# Designing a minibinder against a MazF family regulator

The target is a MazF family transcriptional regulator from Pseudonocardiales.

Target sequence: MRRGEVWRYRSVIEREGRSPLRLILSADSLIASSSVPTVYGAHFADTDPQSLVAVRVGEFGWANLVEIDRPLRSRLIERVGEATTVEMEQIDNALRATFEL

Starting binder sequence: SIDELLKNDRVADLFEYLVERALLIFELGGKPEKRAFRTPDGGVVEIDLKGVKLEDEDEVEKAVKKGVAKYLEEILN

This is the structural model for those sequences.
């Protein structure tokens, strides 16, 4: 698992119309720490949320940076892909805007 | 019934949040005991985990359902 990877999350409740995917946002050094059972991840939307801080990531949908949570590592069950370098630059810009950095 | 209330997205979100918080306690080596959890909207839900096998997701879910049901009953009354 590395920053920028797209993983399938095993949700507690499966709901129609909700993407199970998460974009991994934690720094690689934090991900490597086995003492932390969670990582930071952004939810995906299947349709354009028309948000200033939503970023299209390949065929996975829109990473919505107003929907960041801390998924449990044990529930991230399958790596399905990764964002490109250009997409991660857009993600980084959206994160800076979200947190006014 | 709690199962019907879980069809509401906000109730389902609260339930998922609390289940994941309880499973996090297990992964951090915490004990199965009665606990109070803050909700994302500033409320407090009491979950009785005493005697619950925290490695058993179904048992955790049952305990969280009881806590959520009691919480919702209290705020509606």
């Amino acid at each position: 698992m590395r920053r920028g990877e797209v993983w399938r999350y095993r949700s507690v409740i499966e709901r129609e119309g909700r993407s199970p995917l998460r974009l991994i946002l934690s720094a690689d050094s934090l991900i490597a720490s086995s003492s932390v059972p969670t990582v930071y991840g952004a939810h995906f939307a299947d349709t354009d949320p028309q948000s200033l801080v939503a970023v299209r990531v390949g065929e996975f949908g829109w990473a919505n940076l107003v929907e960041i949570d801390r998924p449990l590592r044990s529930r991230l069950i399958e790596r399905v892909g990764e964002a490109t370098t250009v997409e991660m630059e857009q993600i980084d810009n959206a994160l800076r805007a979200t947190f006014e950095l | 019934s709690i199962d019907e209330l879980l069809k509401n997205d906000r109730v389902a979100d609260l339930f998922e949040y609390l289940v994941e918080r309880a499973l996090l306690i297990f992964e951090l080596g915490g004990k199965p005991e009665k606990r109070a959890f803050r909700t994302p909207d500033g409320g407090v839900v009491e979950i009785d985990l005493k005697g619950v096998k925290l490695e058993d997701e179904d048992e955790v879910e049952k305990a969280v359902k009881k806590g959520v049901a009691k919480y919702l009953e209290e705020i509606l009354n």

All structures and binding effects described here are computed, and only experiments could confirm them.

1. What does E16->D do? In the binder's second helix, E16 lies against the target's V12 and I13, hydrogen-bonds to the I13 backbone and forms a salt bridge with R15. The variant ranks far worse than the starting design, our initial parent. It has no reliable bound pose to inspect. Aspartate keeps the charge but is one carbon shorter and less comfortable in a helix, and either difference could matter.

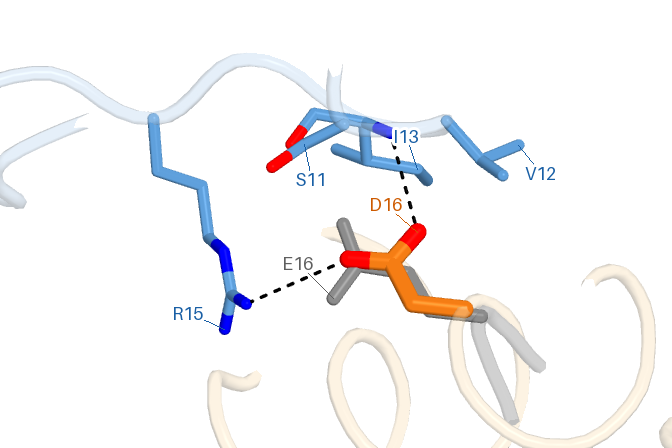
E16->D beside target S11, V12, I13 and R15, with the old side chain in gray, the new one in orange and target residues in blue. Only one of the repeated predictions is pictured each time, with dashes for its possible hydrogen bonds; the text counts only contacts that most of the models share.

2. How does L6->F/F15->W fare? The binder's L6, in the first helix, only grazes target I13, while F15, in the second, rests on V12 and I13. The pair is expected to reduce affinity sharply. The model cannot place this binder with confidence. Extra bulk may crowd the target loop, but neither substitution can be singled out.

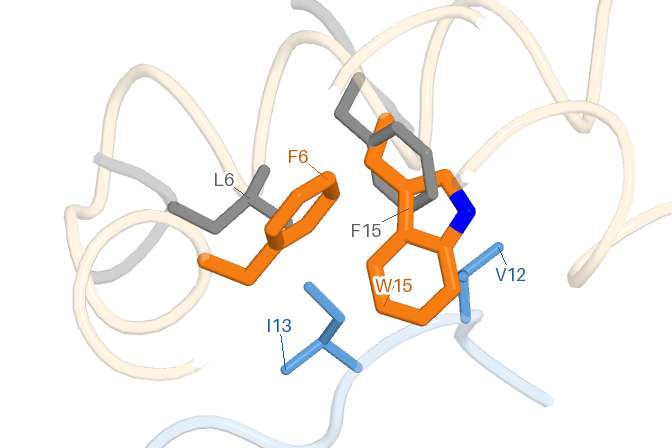
L6->F/F15->W near target V12 and I13.

3. What happens with L24->P? This leucine in the binder's second helix contacts target P37 and L72. The variant scores below the parent. Proline still touches both residues, and binder E61 gains a salt bridge to target R75, but binder E20 stops leaning on Y9 and E27 loses its hydrogen bond to S74. Proline cannot donate a backbone hydrogen bond, so it may distort the helix and shift its neighbors.

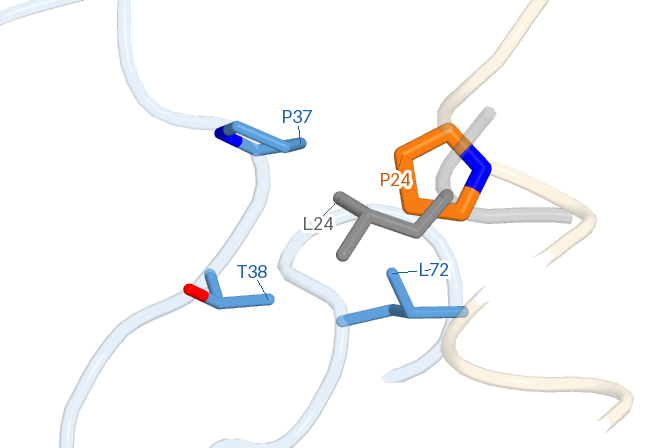
L24->P with target P37, T38 and L72.

4. What about F15->Y/E61->Y? Binder F15 covers target V12 and I13, and E61, in the third helix, just brushes V12. This variant comes out ahead in the prediction and becomes the parent. Y15 keeps the old contacts, while Y61 settles against V12 and hydrogen-bonds to target R75. Tyrosine plausibly suits that spot by offering a ring to the valine and a hydroxyl to the arginine, though the two substitutions are not tested apart.

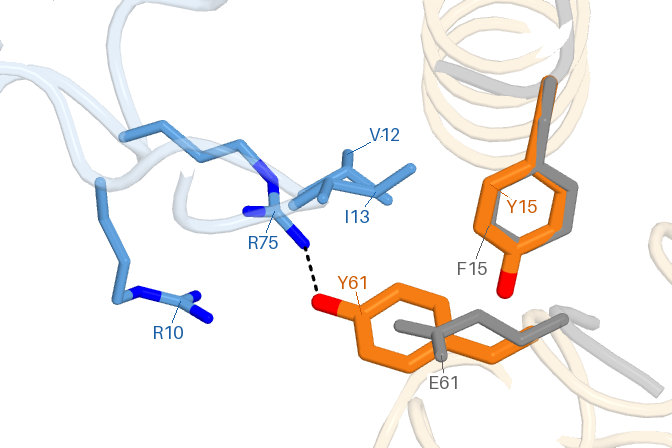
F15->Y/E61->Y among target R10, V12, I13 and R75.

5. How does the design respond to A12->F/E16->Y? The binder's small A12 sits against target R15, one helical turn from where E16 holds V12, I13 and R15. The result ranks far worse than the parent. No convincing complex emerges. The rings may be too large here, and tyrosine lacks the negative charge that pairs with R15.

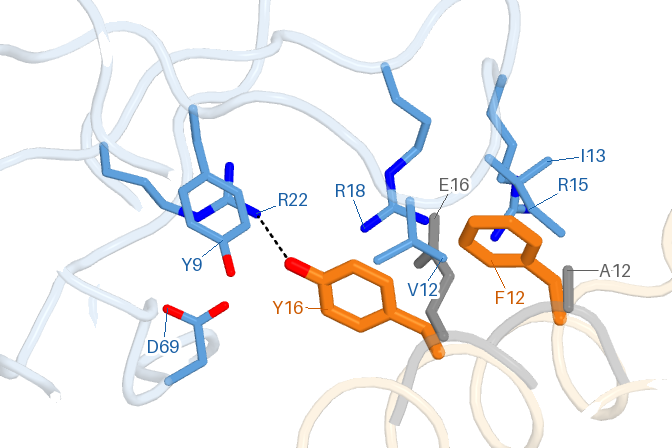
A12->F/E16->Y with nearby target residues, including V12, I13, R15 and R18.

6. What is the effect of D13->S/E16->R? Binder D13 forms salt bridges with target R15 and R18, and E16 also pairs with R15. Predicted affinity drops steeply. The binding pose is uncertain, but removing two acids and adding a positive charge would be expected to work against this arginine-bearing loop.

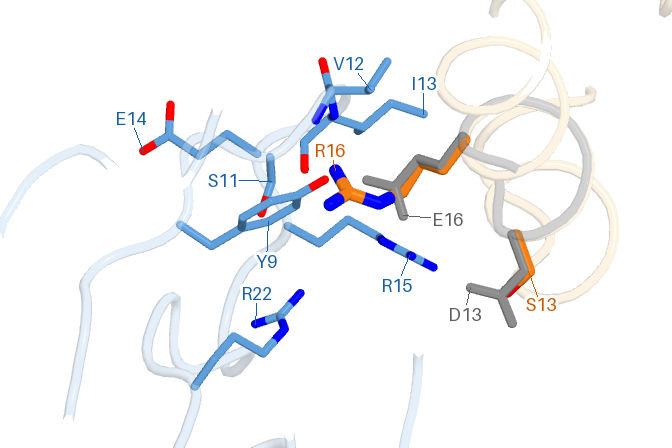
D13->S/E16->R laid onto the parent's pose, near target V12, I13 and R15.

7. What does E16->M change? The binder's glutamate combines nonpolar contact with target V12 and I13, a hydrogen bond to the I13 backbone and a salt bridge to R15. Methionine scores far below it. The new side chain still lies against V12 and I13 but makes neither polar interaction, which suggests that a similar length is not enough without the carboxylate.

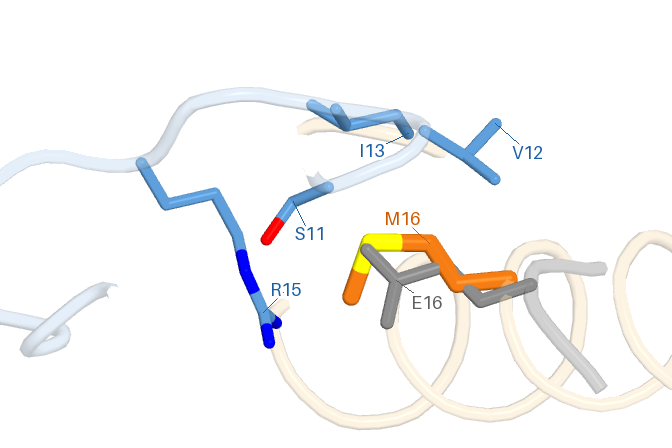
E16->M beside target S11, V12, I13 and R15.

8. Where does L23->Q leave the design? L23, in the binder's second helix, rests against target L72. The substitution is expected to enhance affinity, and it is carried forward. Glutamine keeps the L72 contact and adds a hydrogen bond to target R75. The likely advantage is that its carbon stem serves the leucine while its amide tip serves the arginine.

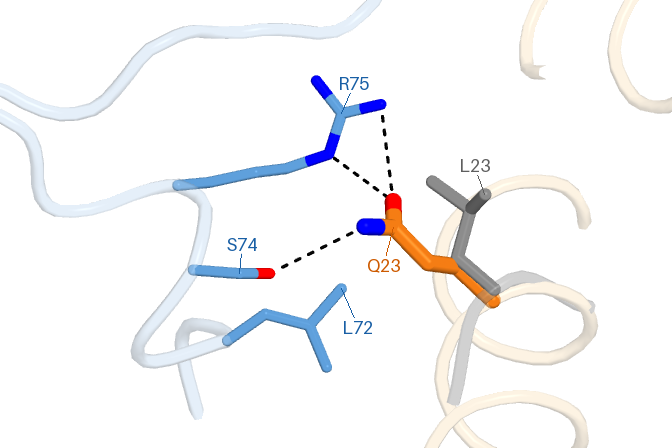
L23->Q with target L72, S74 and R75.

9. How about E16->P? The binder's E16 reaches from within the second helix to target V12, I13 and R15. This variant falls far behind in the prediction. The model finds no dependable way to dock it, probably because proline both removes the carboxylate and strains the helix.

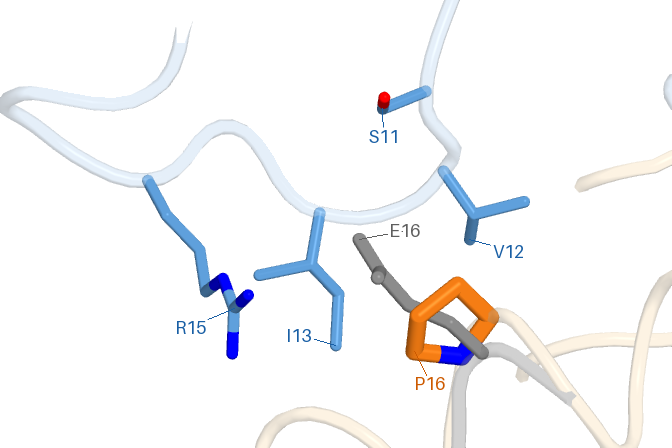
E16->P near target S11, V12, I13 and R15.

10. What follows from E27->P? Toward the end of the binder's second helix, E27 hydrogen-bonds to target S74. The variant ranks about level with the parent, which stays in place. Proline gives up that bond and touches target P37, while binder D9 loses a salt bridge to R18. The S74 bond appears dispensable, and proline may do less harm this near the end of a helix.

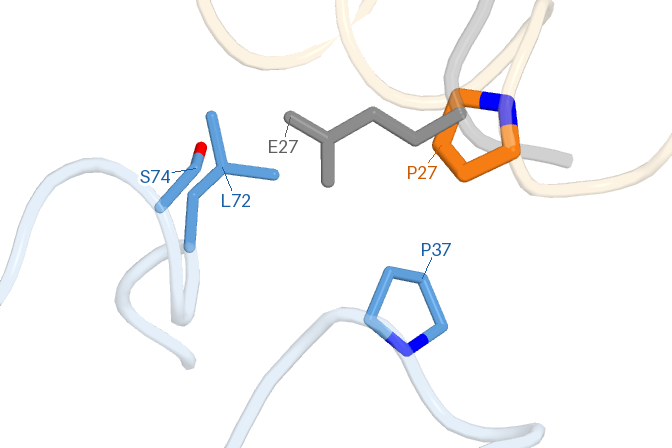
E27->P with target P37, L72 and S74.

11. What does D9->E/E16->N bring? Binder D9 has a backbone hydrogen bond with target R15 and salt bridges to R15 and R18, while E16 engages V12, I13 and R15. Together the substitutions are expected to reduce affinity. E9 holds R15 but not R18. N16 keeps its contact and hydrogen bond with I13 but lets go of V12 and R15. Binder A12 also shifts from R15 to I13. Weaker charge pairing is a reasonable explanation, with the blame impossible to divide.

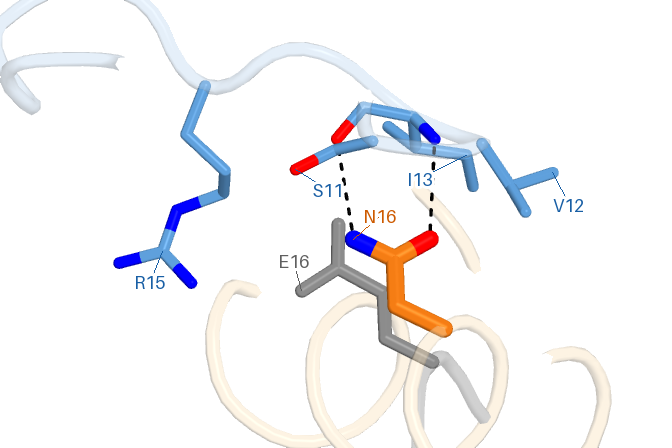
E16->N beside target S11, V12, I13 and R15.

12. How does Y15->S/E57->W compare? Binder Y15 covers target V12 and I13, and E57, in the third helix, forms salt bridges with R10 and R75. The variant scores far below the parent. Serine scarcely reaches I13, and tryptophan lies against R10, V12 and R75 without balancing any charge. Binder E16 also loses its salt bridge to R15. Lost nonpolar cover and lost charge pairing could both contribute.

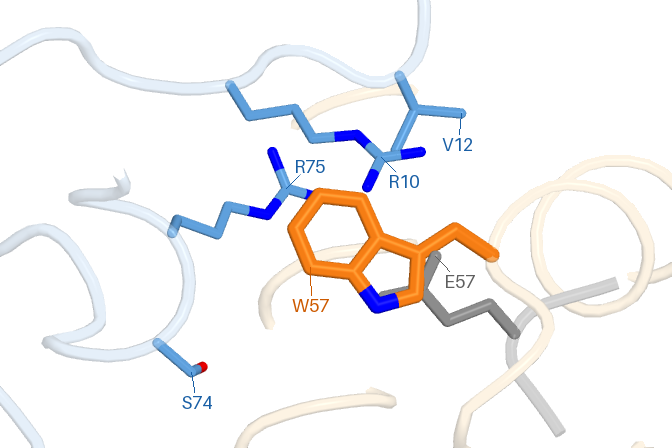
E57->W among target R10, V12, S74 and R75.

13. And Y15->S/E27->W? Here the binder's starting contacts are Y15 against target V12 and I13, and E27's hydrogen bond to S74. This combination ranks far worse. W27 leans on target P37 and L72, but S15 is left with only a glancing touch on I13, and the salt bridges from binder D9 and E16 disappear. Since both variants containing S15 lose the link between E16 and R15, the ring at position 15 may help seat this loop.

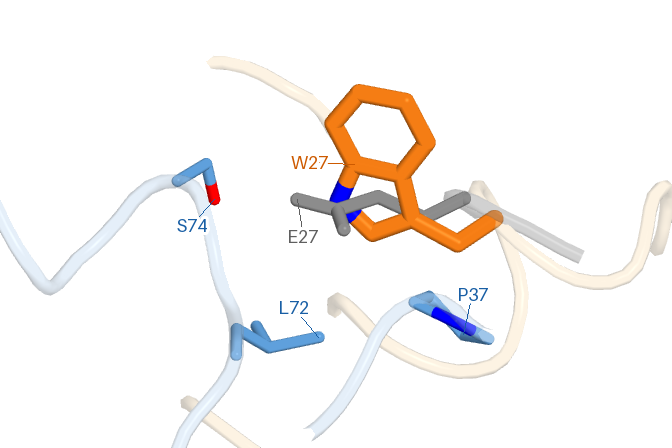
E27->W with target P37, L72 and S74.

14. What comes of D13->E/E57->P? Binder D13 pairs with target R15 and R18, and E57 with R10 and R75. The prediction puts this variant far behind. E13 keeps its salt bridges, whereas P57 makes no lasting contact with the target. Binder D9 also loses R18, and A12 loses R15. Proline is the likelier culprit, since it removes an acid and may disturb the third helix, but it is not tested alone.

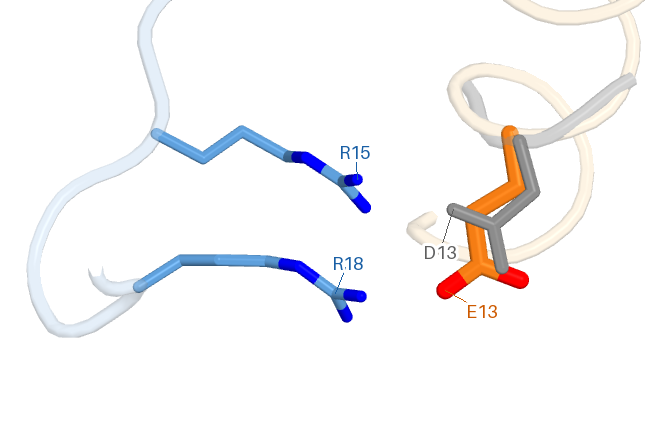
D13->E facing target R15 and R18.

15. What does E16->D do in the current parent, which carries Y15, Q23 and Y61? Binder E16 still contacts target V12, I13 and R15. The substitution is expected to reduce affinity greatly. This time there is a pose, and aspartate keeps the same interactions, so the local contacts do not explain the result. Elsewhere, binder D9 loses R18, E20 loses L72 and L24 loses P37, hinting that the helix shifts to accommodate the shorter reach.

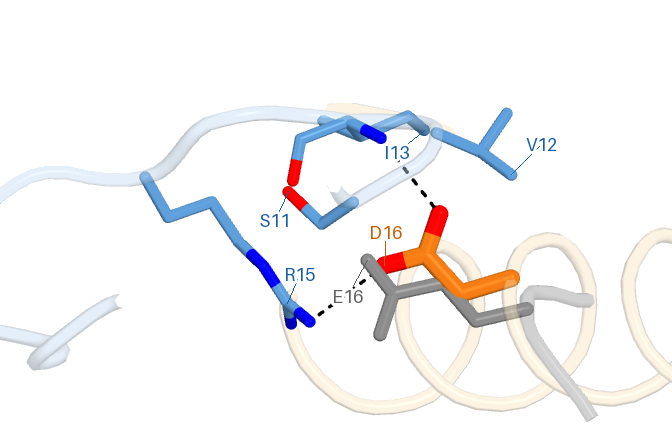
E16->D in the current parent, beside target S11, V12, I13 and R15.

16. How does L28->F/E57->D turn out? Binder L28, late in the second helix, touches target P37, while E57 spans R10 and R75. The variant ranks far worse than the parent. F28 keeps the P37 contact, but D57 pairs only with R10. Binder E20 no longer leans on Y9, and E27 loses its bond to S74. Aspartate may be too short to serve both arginines, although the larger F28 could share responsibility.

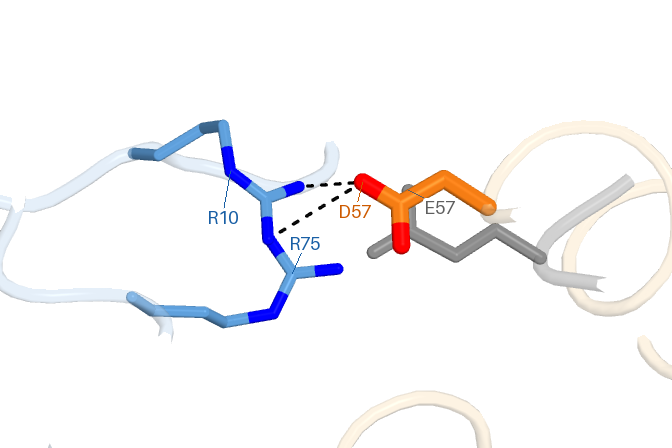
E57->D with target R10 and R75.

17. What happens with E20->D? In the middle of the binder's second helix, E20 hydrogen-bonds to target Y9 and lies against Y9 and L72. Aspartate scores far below glutamate. It keeps the hydrogen bond and even gains a salt bridge to target R75, but no longer nestles against Y9 or L72. The close fit of the longer side chain seems to be worth more than the added charge pair.

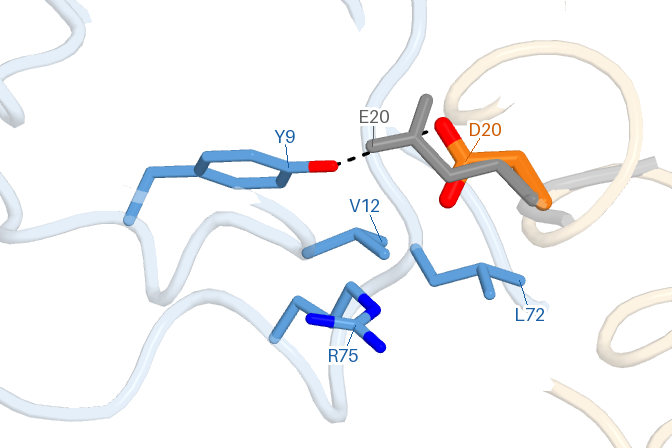
E20->D among target Y9, V12, L72 and R75.

18. What is the effect of E27->R? The binder's glutamate hydrogen-bonds to target S74. The variant comes out behind in the prediction. Arginine touches target P37 instead, and binder E20 loses its snug contact with Y9 and L72. Proline gave up the S74 bond at no clear cost, so the trouble more likely lies in arginine's bulk or its positive charge on an arginine-rich surface.

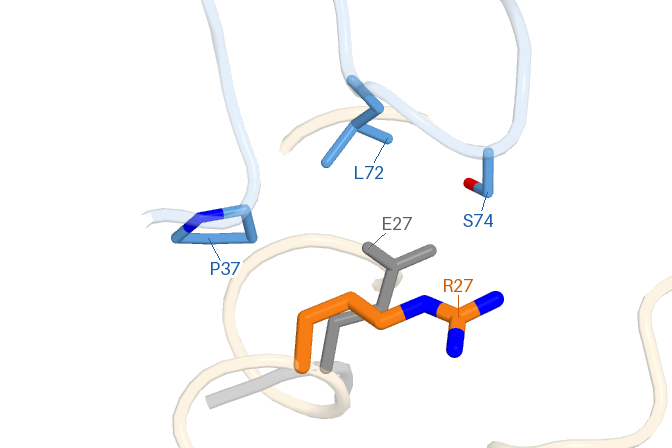
E27->R with target P37, L72 and S74.

19. What about L24->E/K50->S? Binder L24 sits against target P37 and L72, while K50, in a loop, has no stable contact with the target. The pair is expected to enhance affinity and is kept. E24 trades the leucine's contacts for one with target T38 and a salt bridge to R70. Binder R21 gains a hydrogen bond to the R70 backbone, and E27 now touches P37. The new acid may help offset the like charges of R21 and R70. S50 stays off the interface, but removing a positive charge could also help.

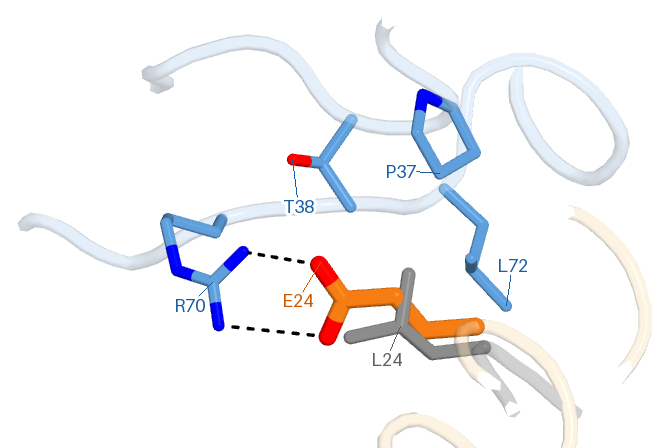
L24->E with target P37, T38, R70 and L72.

The best design overall carries F15->Y/L23->Q/L24->E/K50->S/E61->Y. It ranks far better than the starting binder, and its interface is predicted with confidence.

Final binder sequence: SIDELLKNDRVADLYEYLVERAQEIFELGGKPEKRAFRTPDGGVVEIDLSGVKLEDEDEVYKAVKKGVAKYLEEILN

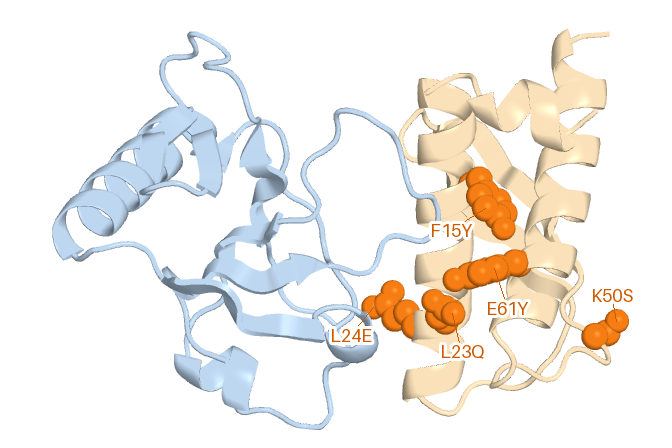
The final complex, with the target in pale blue, the binder in pale orange and the side chains that differ from the start as orange spheres.

Against this target, the predictions favor acids facing the arginines, combined with close cover for the nonpolar residues between them. The binder's second helix carries most of the interface. D9 and D13 pair with target R15 and R18, and glutamate is preferred to every alternative tried at positions 16 and 20, where length appears to matter as well as charge. From the third helix, E57 reaches both target R10 and R75, and every variant replacing it ranks far worse, though always alongside another substitution.

Around target V12 and I13, the favored arrangement is phenylalanine or tyrosine at binder position 15, supported by V19 and Y61. Side chains with a nonpolar body and a polar tip also do well in the models: Q23 and Y61 bond to target R75, and E24 pairs with R70. Binder L28 covers target P37, and position 27 has some latitude.

The predictions argue against shortening the key glutamates, removing acids or adding positive charge at the interface, and placing proline deep within a helix. They also caution against serine at position 15 and extra bulk around the target loop from V12 to R15, although that evidence comes from paired substitutions.